User: The target is an ABM domain-containing protein from Bacillaceae.

Target sequence: MFVVNASFETEKKFEERLKQKAKKNKTEIEEAKGNLSFECWKKDSADKVEYIFVSKWEEKQFFQAWISREEHVNEHKEANKKKTKAFSEAMEIKKTLRFYEAVEEDILS

Starting minibinder: SEEDRRLAREIVRLGRRLARESKNPEYFFLDPPPELMNLMLRLPAATHEATFTYVPKKGKERFRLEVKLPGENQ

Predicted complex (target, then binder):
């Protein structure tokens, strides 16, 4: 079992953008071959919000296939080419990725 | 290991190049390109974490990508 922990920390005024990303990921990940679960956790602090996306996969290769699917690659190309935004109020983001391998149950028993 | 350090440097170099090329940096940080993610996945899962920091600035954007390996606090 392969686990992906993706943490996004930003100012509270941008929380809606993280919430929309979580909704999109949930829909897409639940359809992905080899996905075991998807959870989104939230932590509020004084001036920031943190959203953590935790996804569990049967094997790392299924996560790799999901991120590399043609629909996703094309989505990146279009998003990186077409959107122009005013930068004076752009979202400040700190994203941290952590990866884990589950210890097998037969070892724990 | 030396191989992990080399790969970590390549991840950072690729991430900085792709960020400079992106016309939508907010999207880039929310959903990094598959090329970058696949390169990161070549590192052993329990041995690293990657931190992406984007600080928007009027007229010039700041991007910071760090890959932290075990025992690496330099």
């Amino acid at each position: 079992m392969f686990v992906v922990n993706a943490s996004f920390e930003t100012e509270k005024k941008f929380e809606e953008r993280l919430k929309q990303k979580a909704k999109k990921n949930k829909t897409e990940i639940e359809e992905a071959k080899g996905n075991l679960s998807f959870e989104c956790w939230k932590k509020d602090s004084a001036d920031k919000v943190e959203y953590i996306f935790v996804s569990k996969w049967e094997e790392k290769q299924f996560f790799q296939a999901w991120i590399s699917r043609e629909e996703h690659v094309n989505e990146h190309k279009e998003a990186n080419k077409k959107k122009t935004k005013a930068f004076s109020e752009a979202m400040e983001i700190k994203k941290t990725l952590r990866f884990y391998e589950a210890v097998e149950e037969d070892i724990l028993s | 290991s030396e191989e992990d350090r080399r790969l970590a440097r390549e991840i950072v170099r690729l991430g900085r190049r792709l960020a400079r090329e992106s016309k939508n940096p907010e999207y880039f940080f929310l959903d990094p390109p598959p090329e970058l993610m696949n390169l990161m996945l070549r590192l052993p899962a329990a041995t690293h974490e990657a931190t992406f920091t984007y600080v928007p600035k009027k007229g010039k954007e700041r991007f910071r990508l760090e890959v932290k390996l075990p025992g690496e606090n330099q």

Expert: All structures and effects on binding here are a computer model's plausible guesses, not measurements.

User: What does A45V do in the binder?

Expert: The prediction is essentially unchanged, so A45 stays. This loop alanine rests against target F2, F99, Y100 and E101. The bulkier valine keeps only F2 and F99, while binder K23 picks up target K83.

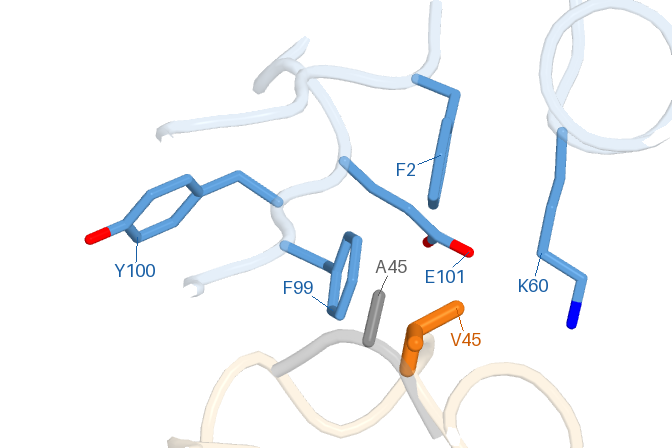
A45V near target F2, K60, F99, Y100 and E101, with the old side chain gray, the new one orange and target residues blue. Dashes in these pictures mark polar contacts in a single prediction; a bond that most other predictions lack is treated as absent in the text.

User: What about E61S?

Expert: The predicted effect is neutral, and the substitution is dropped. In the binder's second strand, neither glutamate nor the small, polar serine makes lasting contact with the target.

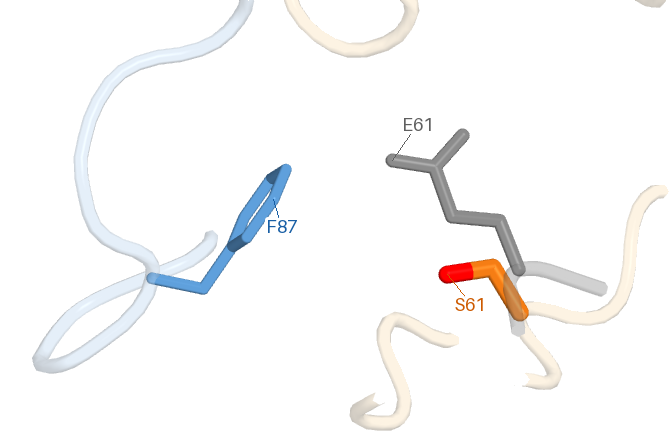
E61S with target F87.

User: And E61A?

Expert: This candidate also comes out level, leaving E61 in place. Alanine has no steady partner on the target either, suggesting that the charge here matters little.

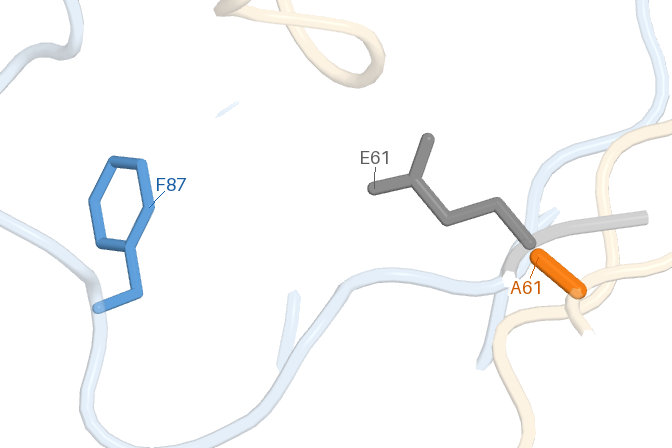
E61A with target F87.

User: How does Y27E fare?

Expert: It ties with the running best in the prediction and is set aside. In the binder's second helix, tyrosine lies against target H76 and A79, whereas glutamate retains only A79. Binder K23 loses its backbone pairing with target N80, and binder Y54 gains target M91, which may compensate.

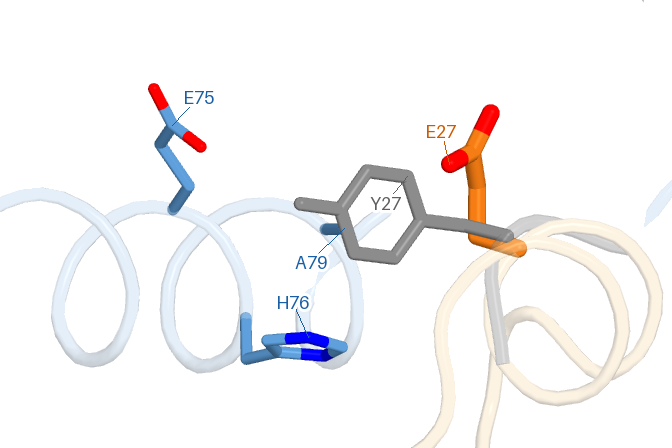
Y27E beside target E75, H76 and A79.

User: What happens with P70D?

Expert: It comes out ahead in the prediction and becomes the running best. A rigid proline in a binder loop gives way to a more flexible, negatively charged aspartate, but neither steadily touches the target. Binder A45 loses contact with target F2. The contacts do not explain the gain.

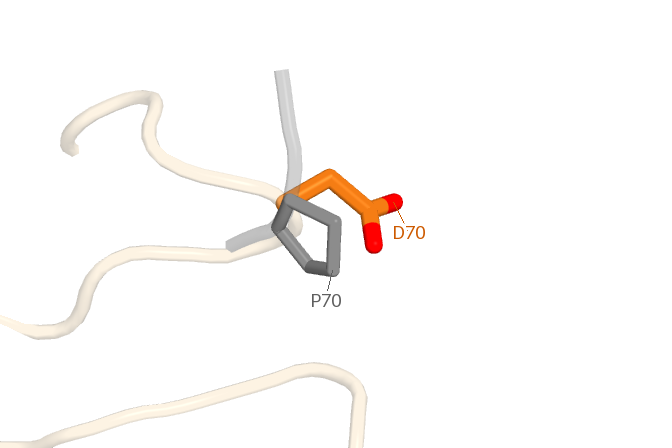
P70D, with no target residue near enough to draw.

User: What does Y27L do on that background?

Expert: The modelled interface is about as good as before, so Y27 remains. Leucine touches target E75 and H76 instead of H76 and A79. Binder D31 gains a salt bridge to target K21, but binder S22 loses its hydrogen bond to target N80, possibly an even trade.

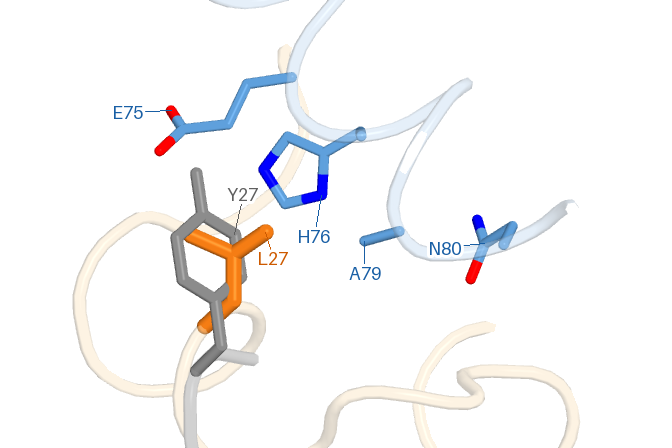
Y27L beside target E75, H76, A79 and N80.

User: And H48F?

Expert: H48F is predicted to improve binding and joins P70D in the running best. In the binder's first strand, histidine leans on target F99. Phenylalanine covers both L97 and F99, and its backbone hydrogen-bonds to that of L97. A nonpolar ring plausibly suits this hydrophobic patch better. The whole binder also shifts, and its F29 meets target I93 and K95, so the benefit may extend beyond the ring itself.

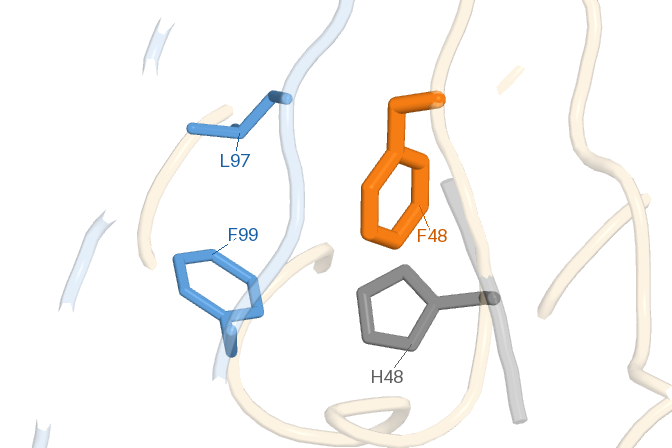
H48F with target L97 and F99, the old binder overlaid on the new pose.

User: What is the effect of L41K?

Expert: The modelled interface deteriorates sharply, and L41 is retained. From the binder's third helix, leucine nestles among target F2, K60, F63, Q64 and F99. Lysine keeps the backbone hydrogen bond to K60 and the contact with Q64, but loses the phenylalanines. Its charged tip is probably too costly to bury among those rings.

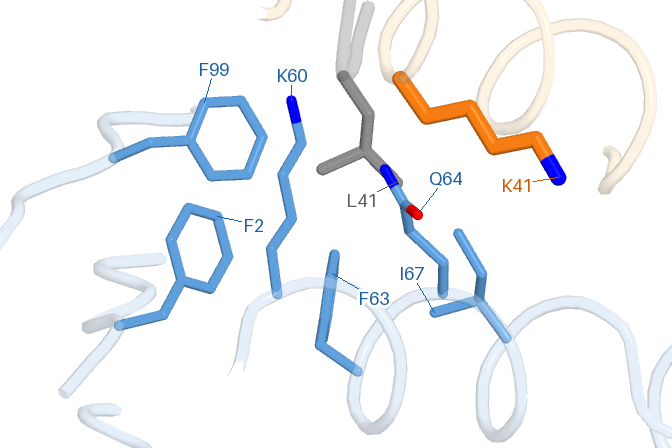
L41K among target F2, K60, F63, Q64, I67 and F99.

User: How about D31N?

Expert: Predicted binding hardly moves, so D31 stays. This loop aspartate hydrogen-bonds to target H72 but sits near the like charge of target E75. Neutral asparagine bonds to target K21 instead and keeps the backbone hydrogen bond to target H76. Relief from repulsion and the new bond may offset what is lost.

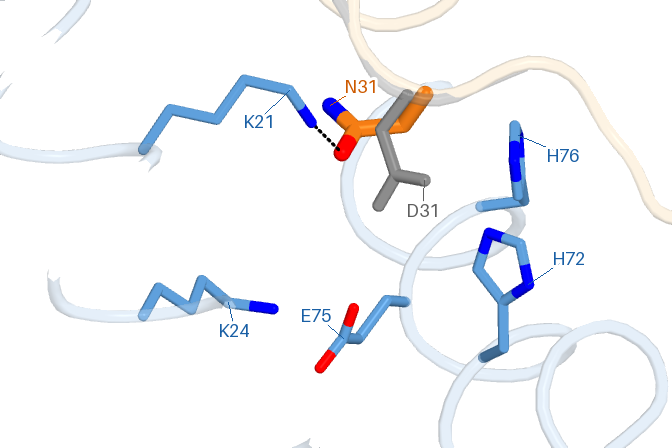
D31N near target K21, K24, H72, E75 and H76.

User: What does F48L do?

Expert: The candidate comes out behind in the prediction and is discarded. Leucine still touches target F99 but gives up both the packing and the backbone hydrogen bond with target L97. Hydrophobicity alone seems insufficient, and the broader phenyl ring may help seat the strand.

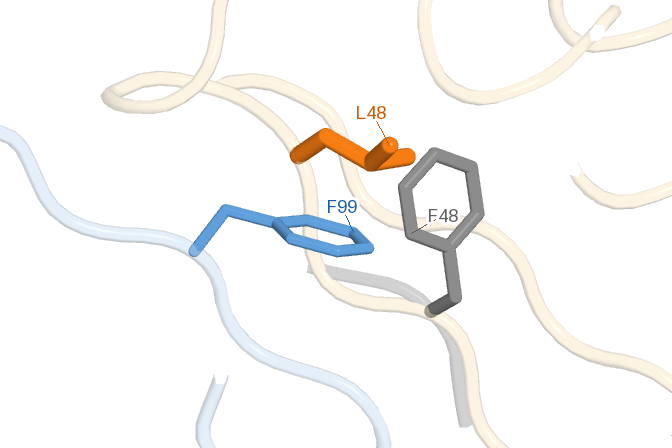
F48L with target F99, the old binder overlaid on the new pose.

User: What about Y27L again, now with F48 present?

Expert: This time the predicted effect is positive, making Y27L/H48F/P70D the running best. Leucine keeps tyrosine's contacts with target E75 and H76 and releases A79. Binder K23 gains backbone hydrogen bonds to target N80 and T84, although binder S22 and D31 lose bonds to target N80 and H72, respectively. In the shifted pose, the smaller side chain may let the neighboring loop settle, which would explain why the same substitution is neutral on the earlier background.

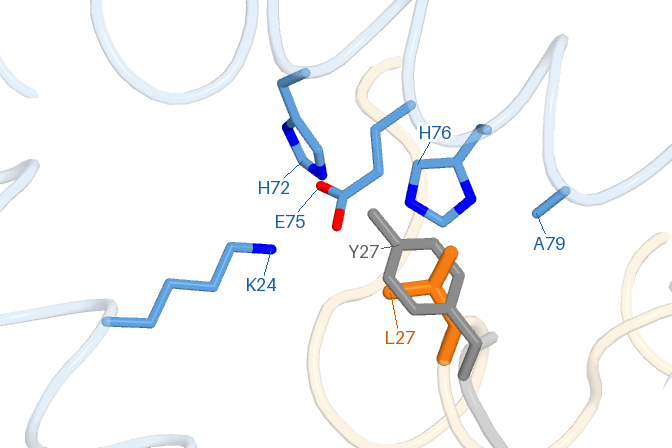
Y27L near target K24, H72, E75, H76 and A79.

User: And K23R?

Expert: There is no appreciable predicted change, and K23 is kept. Arginine preserves this binder loop's backbone hydrogen bonds to target N80 and T84 and its packing against N80 and K83, losing K82. Since the bonds involve backbone, either long, positive side chain seems adequate.

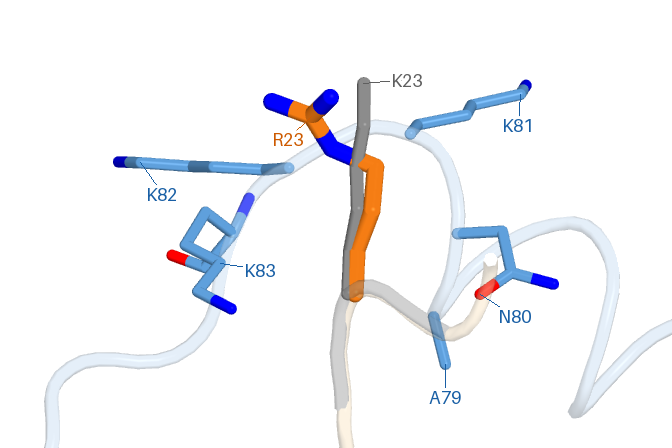
K23R beside target A79, N80, K81, K82 and K83.

User: How does F48Y compare?

Expert: It is predicted to impair binding severely, so F48 stays. Tyrosine makes the same contacts with target L97 and F99, yet binder T47 loses its hydrogen bond to target R98, and binder K23 its backbone pairing with target T84. The added hydroxyl may be poorly accommodated, but the local contacts do not explain so large a drop.

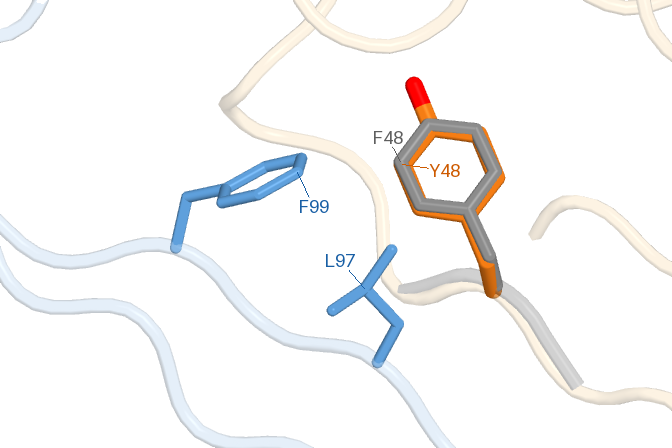
F48Y against target L97 and F99.

User: What happens with N38Y?

Expert: The predicted effect is negative, and the running best stands. In the binder's third helix, asparagine hydrogen-bonds to target Q64 and S68. Tyrosine keeps the S68 bond but exchanges the other for packing against Q64 and I67, while binder K23 loses a backbone hydrogen bond to target T84. A compact amide appears to fit this polar spot better.

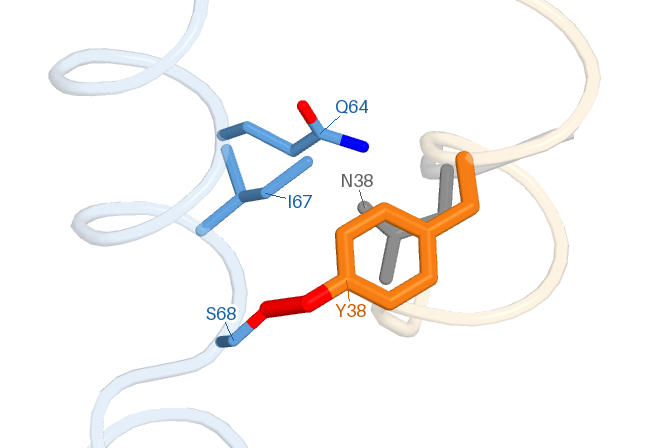
N38Y with target Q64, I67 and S68.

User: And N24T?

Expert: It comes out far behind in the prediction and is not carried forward. The loop asparagine touches target A79 and T84, whereas threonine touches A79 and K82. Next door, binder K23 loses its hold on target N80 and its backbone pairing with target T84. Threonine branches close to the backbone, which may distort the loop.

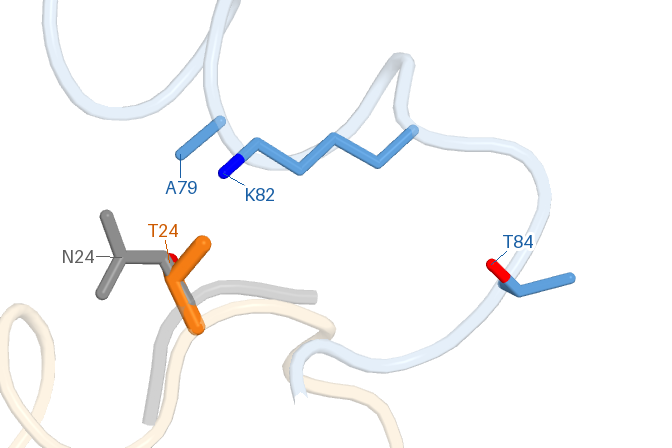
N24T near target A79, K82 and T84.

User: What does T53I change?

Expert: The modelled interface neither improves nor deteriorates, so T53 remains. In the binder's first strand, threonine only grazes target M91 and E92. Isoleucine packs against E92, and binder D31 regains its hydrogen bond to target H72. A larger nonpolar group probably gains little against a charged side chain.

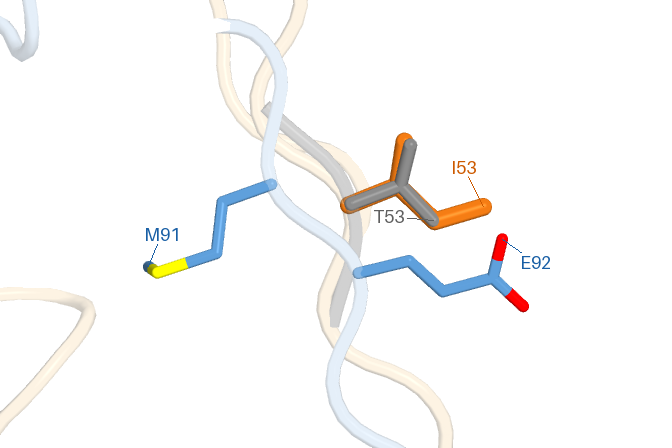
T53I beside target M91 and E92.

User: How about P34H?

Expert: The prediction puts it level with the running best, which keeps P34. In the binder's third helix, proline contacts target I67, S68 and H72, while histidine contacts S68 and V73. Binder D31 again picks up its bond to target H72, so gains and losses may cancel.

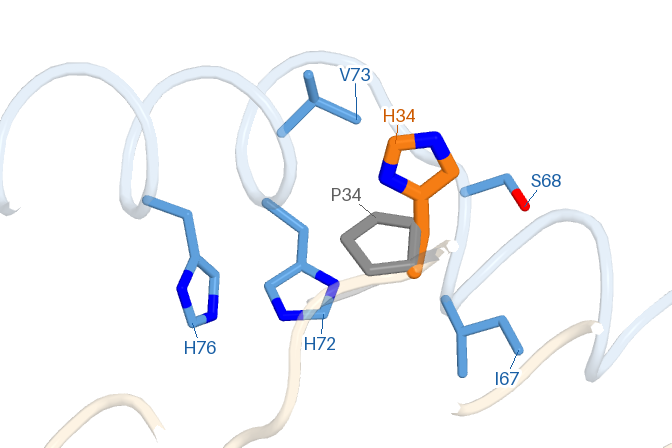
P34H among target I67, S68, H72, V73 and H76.

User: Which design is best overall?

Expert: Y27L/H48F/P70D comes out far ahead of the starting binder, with a confidently predicted interface.

Final sequence: SEEDRRLAREIVRLGRRLARESKNPELFFLDPPPELMNLMLRLPAATFEATFTYVPKKGKERFRLEVKLDGENQ

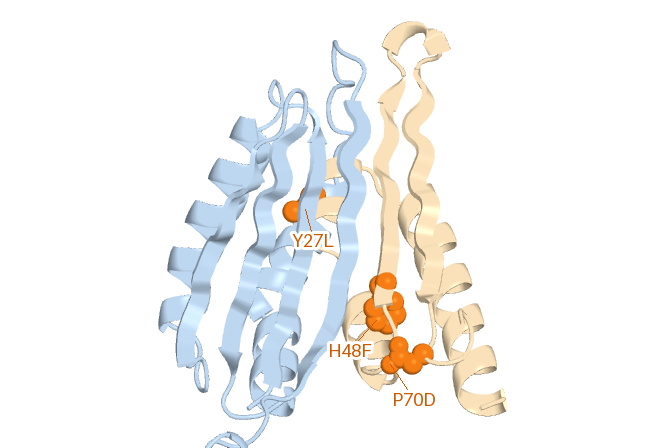
The final complex, with the target pale blue, the binder pale orange and the Y27L/H48F/P70D side chains as orange spheres.

User: What does this target want from a binder?

Expert: The predictions favor a hydrophobic core beside a paired strand. Binder M37, L41 and F48 together cover target F2, F63, I67, L97 and F99, with leucine preferred over lysine at 41 and phenylalanine over histidine, leucine or tyrosine at 48. The backbones of binder F48, A50, F52 and Y54 pair with target L97, K95, I93 and M91.

Around that core, they favor a compact hydrogen-bonding side chain at binder 38, asparagine at 24 beside the backbone bonds of K23, and leucine at 27 once F48 is present. Aspartate at binder 70 is favored for no evident reason, and the alternatives tried at 23, 31, 34, 45, 53 and 61 make little difference.

For predicted binding, the binder should above all avoid lysine's charge at 41, a ring hydroxyl at 48 and threonine at 24, and to a lesser degree leucine at 48 and a bulky tyrosine at 38.